Mutating a minibinder against phosphoribosyl-AMP cyclohydrolase

Target, phosphoribosyl-AMP cyclohydrolase: MFCNLSPMIDFDALKSEKGLILAVVQDQLSREVLMCAYMNREALEKTVETGITHFWSRSRQQLWKKGETSGHVQKVKEIRVDCDMDSLLLLVEQVGGACHMGYRSCFYRNLEGEVVGEKVFEPDEVYKS

Starting binder: QSFKELMDELLKRFKKSQDKVMMRNVIKEMYEVFKKYSKDPDVISEAEQIIKSPDEDFDESDYEYFIEIAYKAMNKIIKGEEEVIEEDKKENQ

This is the structural model for those sequences.
Amino acid sequence: MFCNLSPMIDFDALKSEKGLILAVVQDQLSREVLMCAYMNREALEKTVETGITHFWSRSRQQLWKKGETSGHVQKVKEIRVDCDMDSLLLLVEQVGGACHMGYRSCFYRNLEGEVVGEKVFEPDEVYKS
Amino acid sequence: QSFKELMDELLKRFKKSQDKVMMRNVIKEMYEVFKKYSKDPDVISEAEQIIKSPDEDFDESDYEYFIEIAYKAMNKIIKGEEEVIEEDKKENQ
Repeated sequence: MFCNLSPMIDFDALKSEKGLILAVVQDQLSREVLMCAYMNREALEKTVETGITHFWSRSRQQLWKKGETSGHVQKVKEIRVDCDMDSLLLLVEQVGGACHMGYRSCFYRNLEGEVVGEKVFEPDEVYKS
Repeated sequence: QSFKELMDELLKRFKKSQDKVMMRNVIKEMYEVFKKYSKDPDVISEAEQIIKSPDEDFDESDYEYFIEIAYKAMNKIIKGEEEVIEEDKKENQ
């Protein structure tokens, strides 16, 4: 008899690469893609627990709470898994902008190098304190 | 002054960088400036971990980290509020 577990999709169900999975972050209203970054198990679990996006910094070997210093956090509304189970789509309410240089989206330049994204804050005004 | 001018130049180069090699090099230069002017041992230690990591481990979290601490450090110096991390804060005893 199968143990009757009705699993939430947890990190073990995902096809990670060296313990990391790519997370794509999308504005839940405009559907603009804001950024992508890697999550490990701890980052995904913390994201689900708090409702705020957390990623994994490989260089620092620690959690990275998006927007912790700036206040430009990403409030999770839904997490979707792609069909190959190797990436996540996070639908979020983005406070301010996702890009540290002041743009709403980190995808603010096209391949010609032109700025095509919306600038929504000045970094020096956010980090004055 | 010298710190602000150096960091302003580095932030402009970072903003105009068009590949990860250029961005990585700017971050390395920012680290050397931080090491010279910052007294915060936690910031220096975290920045050092990033710089010593392999290139394949370098990602957007590092860009966000360095940009945030760069603007914080510049703003503190501009306001004359840069706090030196010394044990001799005259409080207590």

All structures and outcomes here are computed predictions, untested by experiment.

Step 1. With the starting binder as the baseline, what do K15A, E64Y and I67V do?

Prediction: The modelled interaction gets weaker. In the baseline, binder Glu64 hydrogen-bonds to target Trp64 and forms a salt bridge with target Lys66, while binder Lys15 and Ile67 rest against target Met101. Tyrosine removes the acid and the other mutations shorten side chains, so any could contribute. The variant has no reliable placement, leaving its contacts unknown.

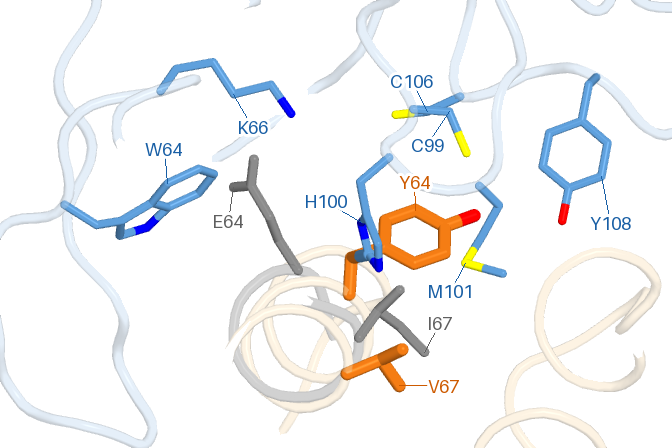
E64Y and I67V, with old side chains gray, new ones orange and target residues, including Trp64, Lys66 and Met101, blue. Each close-up shows one of several predicted models, with close polar atoms joined by dashes; the description keeps to bonds found in a majority of the models.

Step 2. How does the binder fare with E46S, D59F and E64R?

Prediction: It interacts more weakly in the model, and its position becomes uncertain. Binder Glu46 and Asp59 only graze the target in the baseline. E64R is the likelier cause, since it puts a positive charge where an acid pairs with target Lys66.

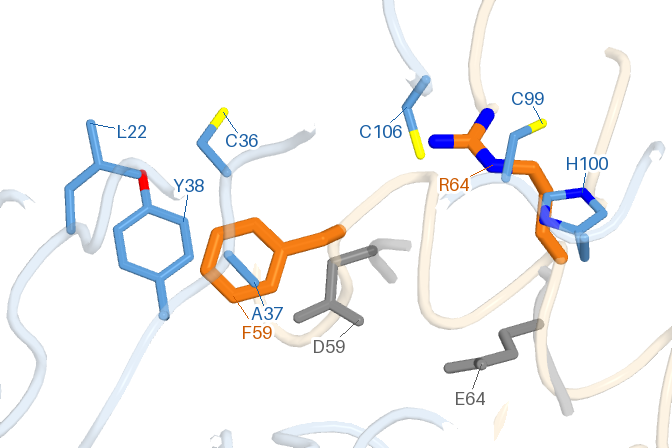
E64R and D59F, overlaid on the baseline pose, with target Cys36, Tyr38 and His100.

Step 3. What follows from E56R, E60M and D62I?

Prediction: The modelled interaction weakens, with no dependable arrangement of the complex. In the baseline, binder Glu56 makes a backbone hydrogen bond to target Arg58, binder Glu60 makes little contact, and binder Asp62 hydrogen-bonds to target Ser59. Isoleucine's side chain cannot supply that last bond, which may matter.

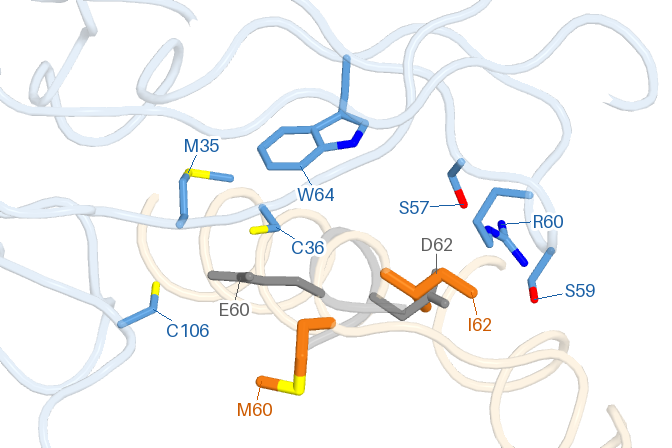
D62I and E60M near target Ser59, Arg60 and Trp64.

Step 4. What about K15A, F58Y and Y71F?

Prediction: The result is a weaker modelled interaction. Baseline binder Tyr71, on helix 4, lies against target Pro123, Asp124 and Tyr127, while binder Phe58 brushes target Arg58. Phenylalanine keeps the ring at 71, and alanine at 15 offers target Met101 less surface. Without a trustworthy pose, the cause stays open.

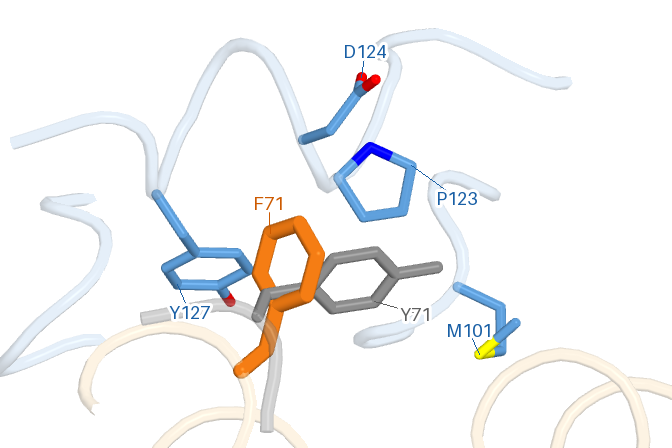
Y71F, overlaid on the baseline pose, with target Pro123, Asp124 and Tyr127.

Step 5. What happens when E46Q and E64Q turn acids into amides?

Prediction: The computed interaction gets weaker, and the binder cannot be placed reliably. Glutamine keeps glutamate's approximate size and can hydrogen-bond, but cannot form the salt bridge to target Lys66. Since binder Glu46 hardly meets target Gln62, this suggests that charge matters at 64.

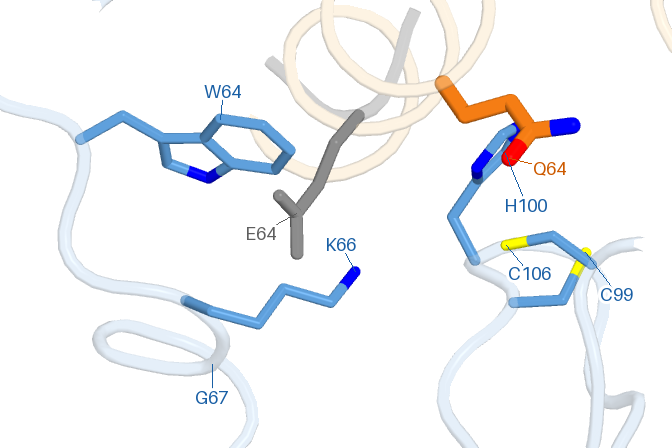
E64Q, overlaid on the baseline pose, with target Trp64 and Lys66.

Step 6. How do E56D, E64D and I67G compare with the baseline?

Prediction: They weaken the modelled interaction and leave the pose unresolved. Both acids keep their charge, but binder Asp64 may be too short to reach its partners. Glycine at 67 also removes the side chain lying against target His100 and Met101, and may loosen helix 4.

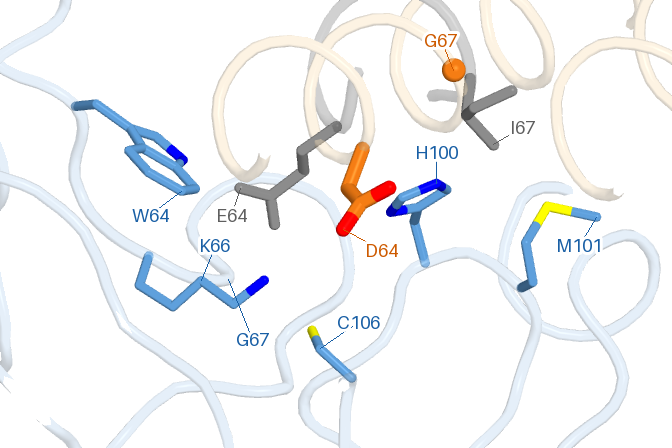
E64D and I67G, overlaid on the baseline pose, with target Lys66, His100 and Met101.

Step 7. What is the effect of E68L and K79M?

Prediction: The modelled interaction loses strength. Baseline binder Glu68 hydrogen-bonds to target Thr69 and leans on target Tyr127, whereas binder Lys79 has no consistent partner. Leucine's inability to make that bond is a plausible cause, though the new contacts are uncertain.

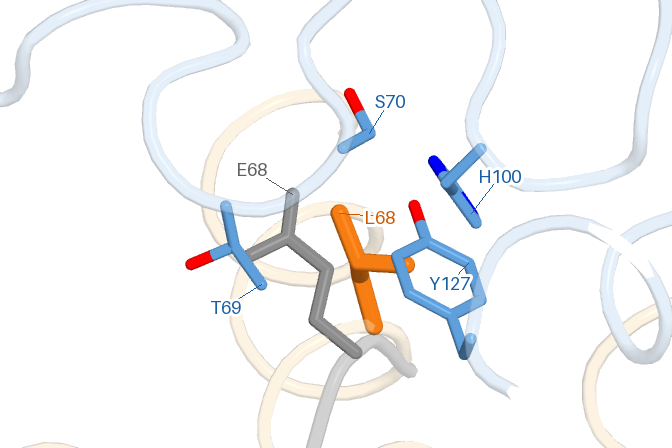
E68L, overlaid on the baseline pose, with target Thr69 and Tyr127.

Step 8. Where do L11K and E56H lead?

Prediction: They lead to a weaker modelled interaction with no settled pose, so the starting binder remains the baseline. Binder Leu11 only skims target Met101, and histidine at 56 could in principle keep the backbone bond to target Arg58. These contacts do not explain the loss.

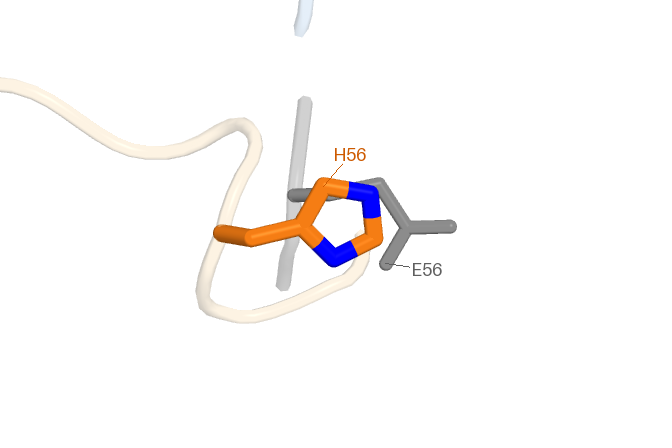
E56H, with no target residue near enough to draw.

Step 9. What comes of pairing E60M with I78E?

Prediction: The modelled interaction gets stronger, and both mutations enter the baseline. Binder residue 60 goes from grazing target Cys36, Trp64 and Cys106 to grazing target Trp64 and His100. Binder residue 78 has no persistent contact before or after. Methionine may suit this largely nonpolar patch better than an acid, but the contacts settle little. Its presence here points toward E56R or D62I as the trouble in step 3.

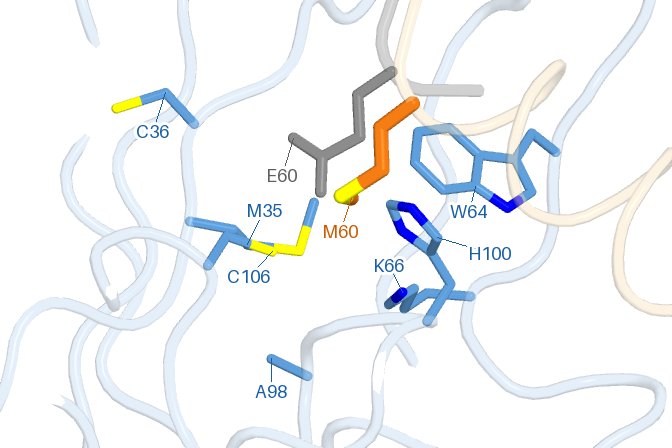
E60M among target Met35, Cys36, Trp64, His100 and Cys106.

Step 10. How does this baseline respond to Y63S, E64G and Y71R?

Prediction: Its modelled interaction becomes much weaker, with no credible pose. Binder Tyr63 only brushes target His100, but glycine at 64 removes the side chain bonded to target Trp64 and Lys66. Arginine at 71 also replaces the ring against target Pro123 and Tyr127. Either loss could be costly.

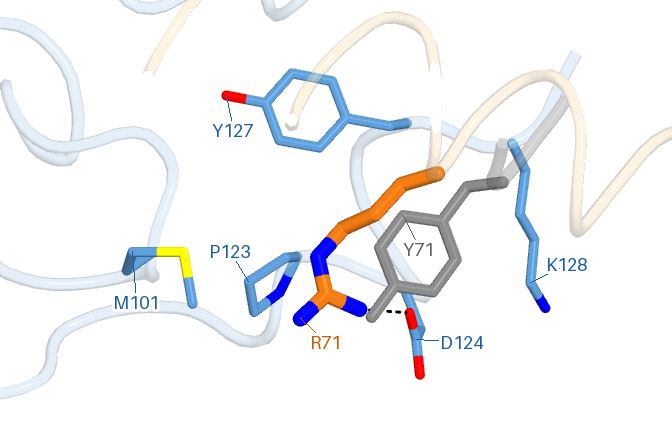
Y71R beside target Pro123, Asp124 and Tyr127.

Step 11. What do K15E, Q49K and Y65F change?

Prediction: They strengthen the modelled interaction and are all carried forward. Binder Glu15, on helix 1, keeps the contact with target Met101 and adds a hydrogen bond to target Tyr103. An acid may also be more comfortable near target Lys119. Binder Lys49 trades glutamine's hydrogen bonds to the target backbone for packing against target Arg60, which binder Phe65 meets more fully than tyrosine does. No mutation can be credited alone.

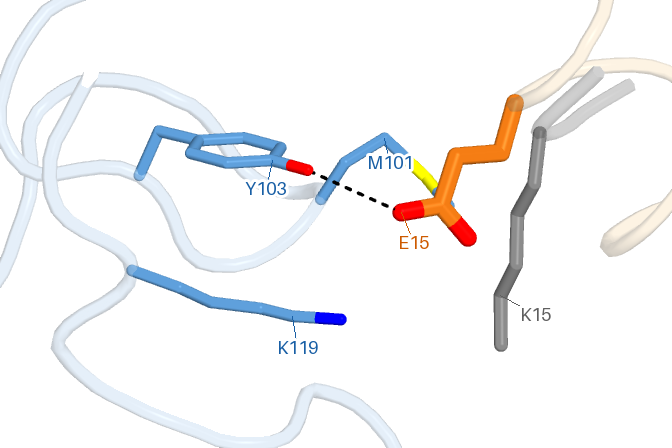
K15E with target Met101, Tyr103 and Lys119.

Step 12. What if K4P accompanies E64R?

Prediction: The interaction is far weaker in the model, and the binder's placement is unclear. As in step 2, arginine reverses the charge that pairs with target Lys66. Binder Lys4 has no stable target contact, but proline could disturb helix 1.

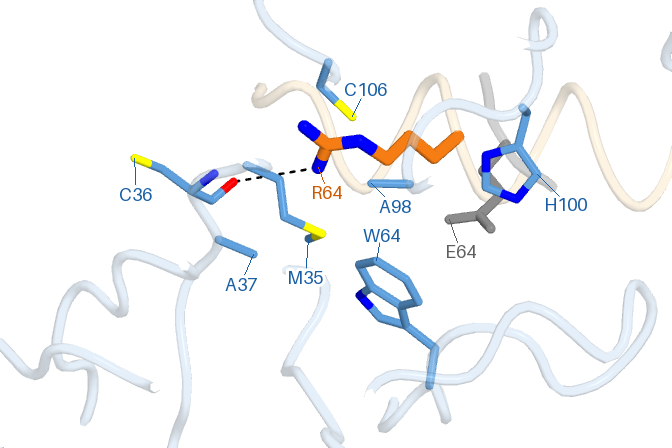
E64R near target Trp64, His100 and Cys106.

Step 13. How do E15R, D57N and M60F play out?

Prediction: The modelled interaction weakens sharply, leaving no reliable pose. Baseline binder Met60 now nestles against target Met35, Trp64 and Cys106, where a rigid ring may fit poorly. The other mutations remove the acid bonded to target Tyr103 and the acid beside target Arg58, so all three are suspects.

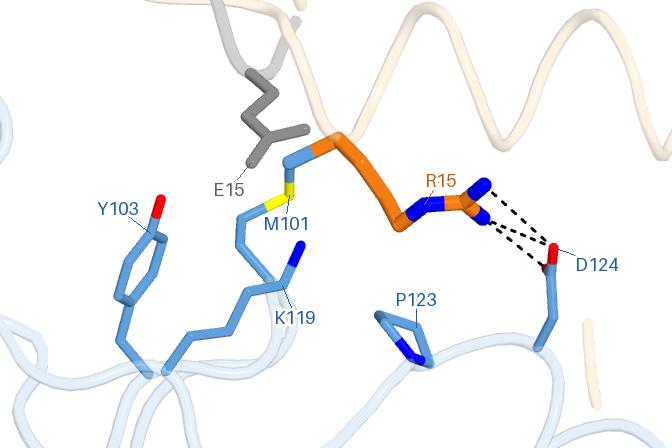
E15R with target Met101, Tyr103 and Lys119.

Step 14. What results from E46N, S53A and Y63E?

Prediction: A stronger modelled interaction makes this the baseline. Faint contacts become fuller ones, for binder Asn46 with target Arg60 and for binder Glu63 with target His100. Binder Ala53 stays against target Ser59. Elsewhere, target Arg60 gains a backbone hydrogen bond with binder Ser61 and a salt bridge with binder Asp62, so the benefit may come from a better fit around that arginine.

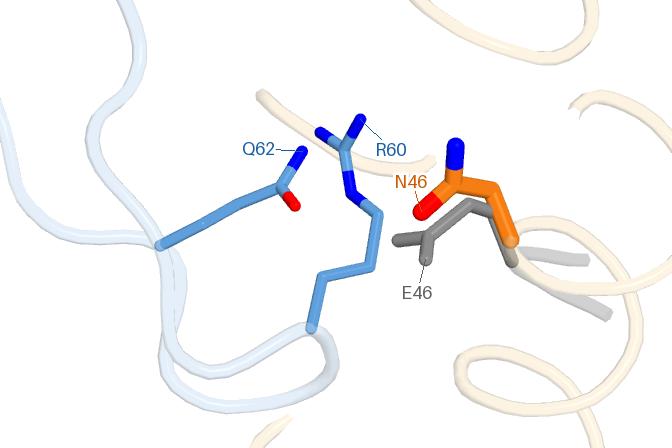
E46N beside target Arg60 and Gln62.

Step 15. What do I50K and S61V do together?

Prediction: They make the modelled interaction much weaker and the pose indeterminate. Baseline binder Ile50, on helix 3, lies against target Arg60, which could repel a lysine. Binder Ser61 sits against target Trp64, where branched valine may crowd the fit and upset the backbone bond to target Arg60.

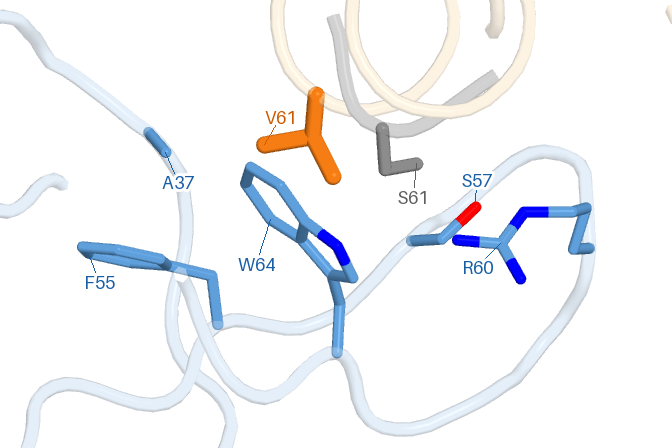
S61V with target Ser57, Arg60 and Trp64.

Step 16. How does the design fare with D59L and K72A?

Prediction: Its modelled interaction gets far weaker. Binder residue 59 still grazes target Arg58 but no longer target Trp56, and binder residue 72 loses light contact with target Thr69 and Tyr127. Binder Asp57 even gains a salt bridge to target Arg58. The contacts do not account for so large a drop.

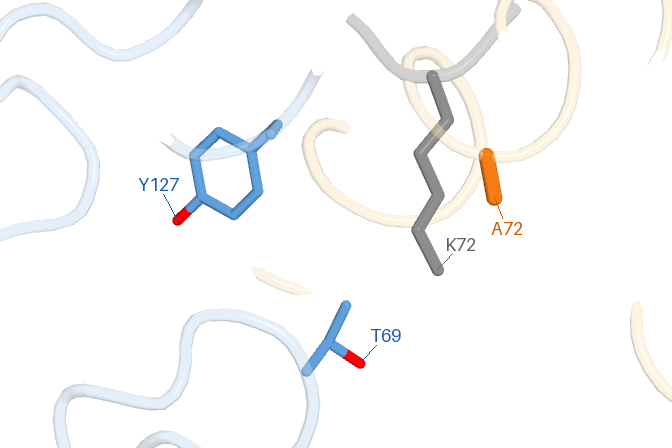
K72A near target Thr69 and Tyr127.

Step 17. What happens with A47L and N75G?

Prediction: The modelled interaction grows stronger, and both mutations are kept. Binder residue 47 has no lasting target contact in either form, while binder Gly75 gives up asparagine's hydrogen bond to the backbone of target Lys128. Binder Ser61 gains a hydrogen bond to target Ser57, and binder Ile67 shifts from target Met101 to Tyr127. Binder Phe14 and Ser17 lose contacts with target Met101 and Arg109, respectively. The binder may be reseating, but the cause of the gain is unclear.

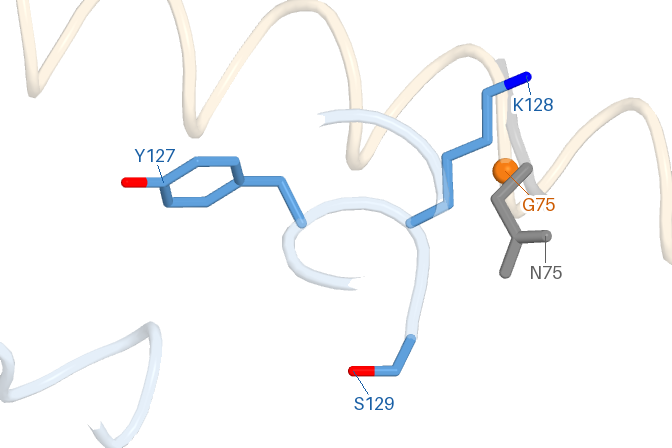
N75G beside target Tyr127, Lys128 and Ser129.

The best design combines steps 9, 11, 14 and 17, with a confidently predicted interface and a modelled interaction far stronger than at the start.

Final binder: QSFKELMDELLKRFEKSQDKVMMRNVIKEMYEVFKKYSKDPDVISNLEKIIKAPDEDFDMSDEEFFIEIAYKAMGKIEKGEEEVIEEDKKENQ

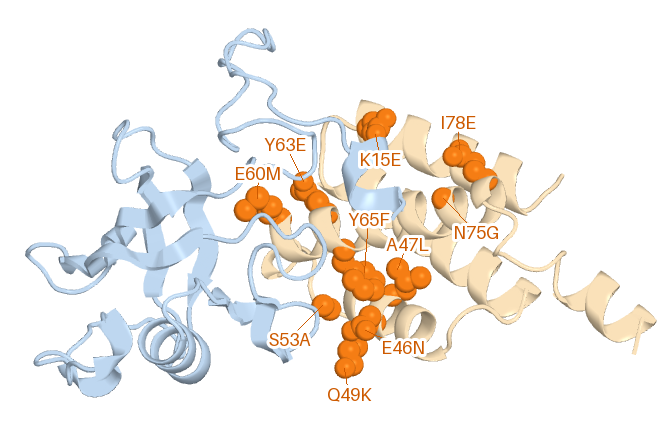
The final complex, with the target pale blue, the binder pale orange and side chains that differ from the start as orange spheres.

The predictions favor an interface built on binder helix 4, although no mutation is tested alone. Binder Glu64 pairs with target Trp64 and Lys66, and every variant replacing it is predicted to be weaker. Around it, the favored binder has flexible, nonpolar Met60 against target Met35, Trp64 and Cys106, and small, polar Ser61 at target Ser57. Its nonpolar Ile67, acidic Glu68 and aromatic Tyr71 gather around target Tyr127.

Acids appear to suit the target's basic residues: binder Asp59, Asp62 and Glu78 end up in salt bridges with target Arg58, Arg60 and Lys128, respectively. Binder Asn46, Lys49, Ile50 and Phe65 supply packing around target Arg60, and binder Glu15 rests on target Met101. The predictions argue against positive charge at binder positions 15, 50 and 64, bulkier side chains at 60 and 61, nonpolar replacements for the acids at 59, 62 and 68, and losing tyrosine at 71.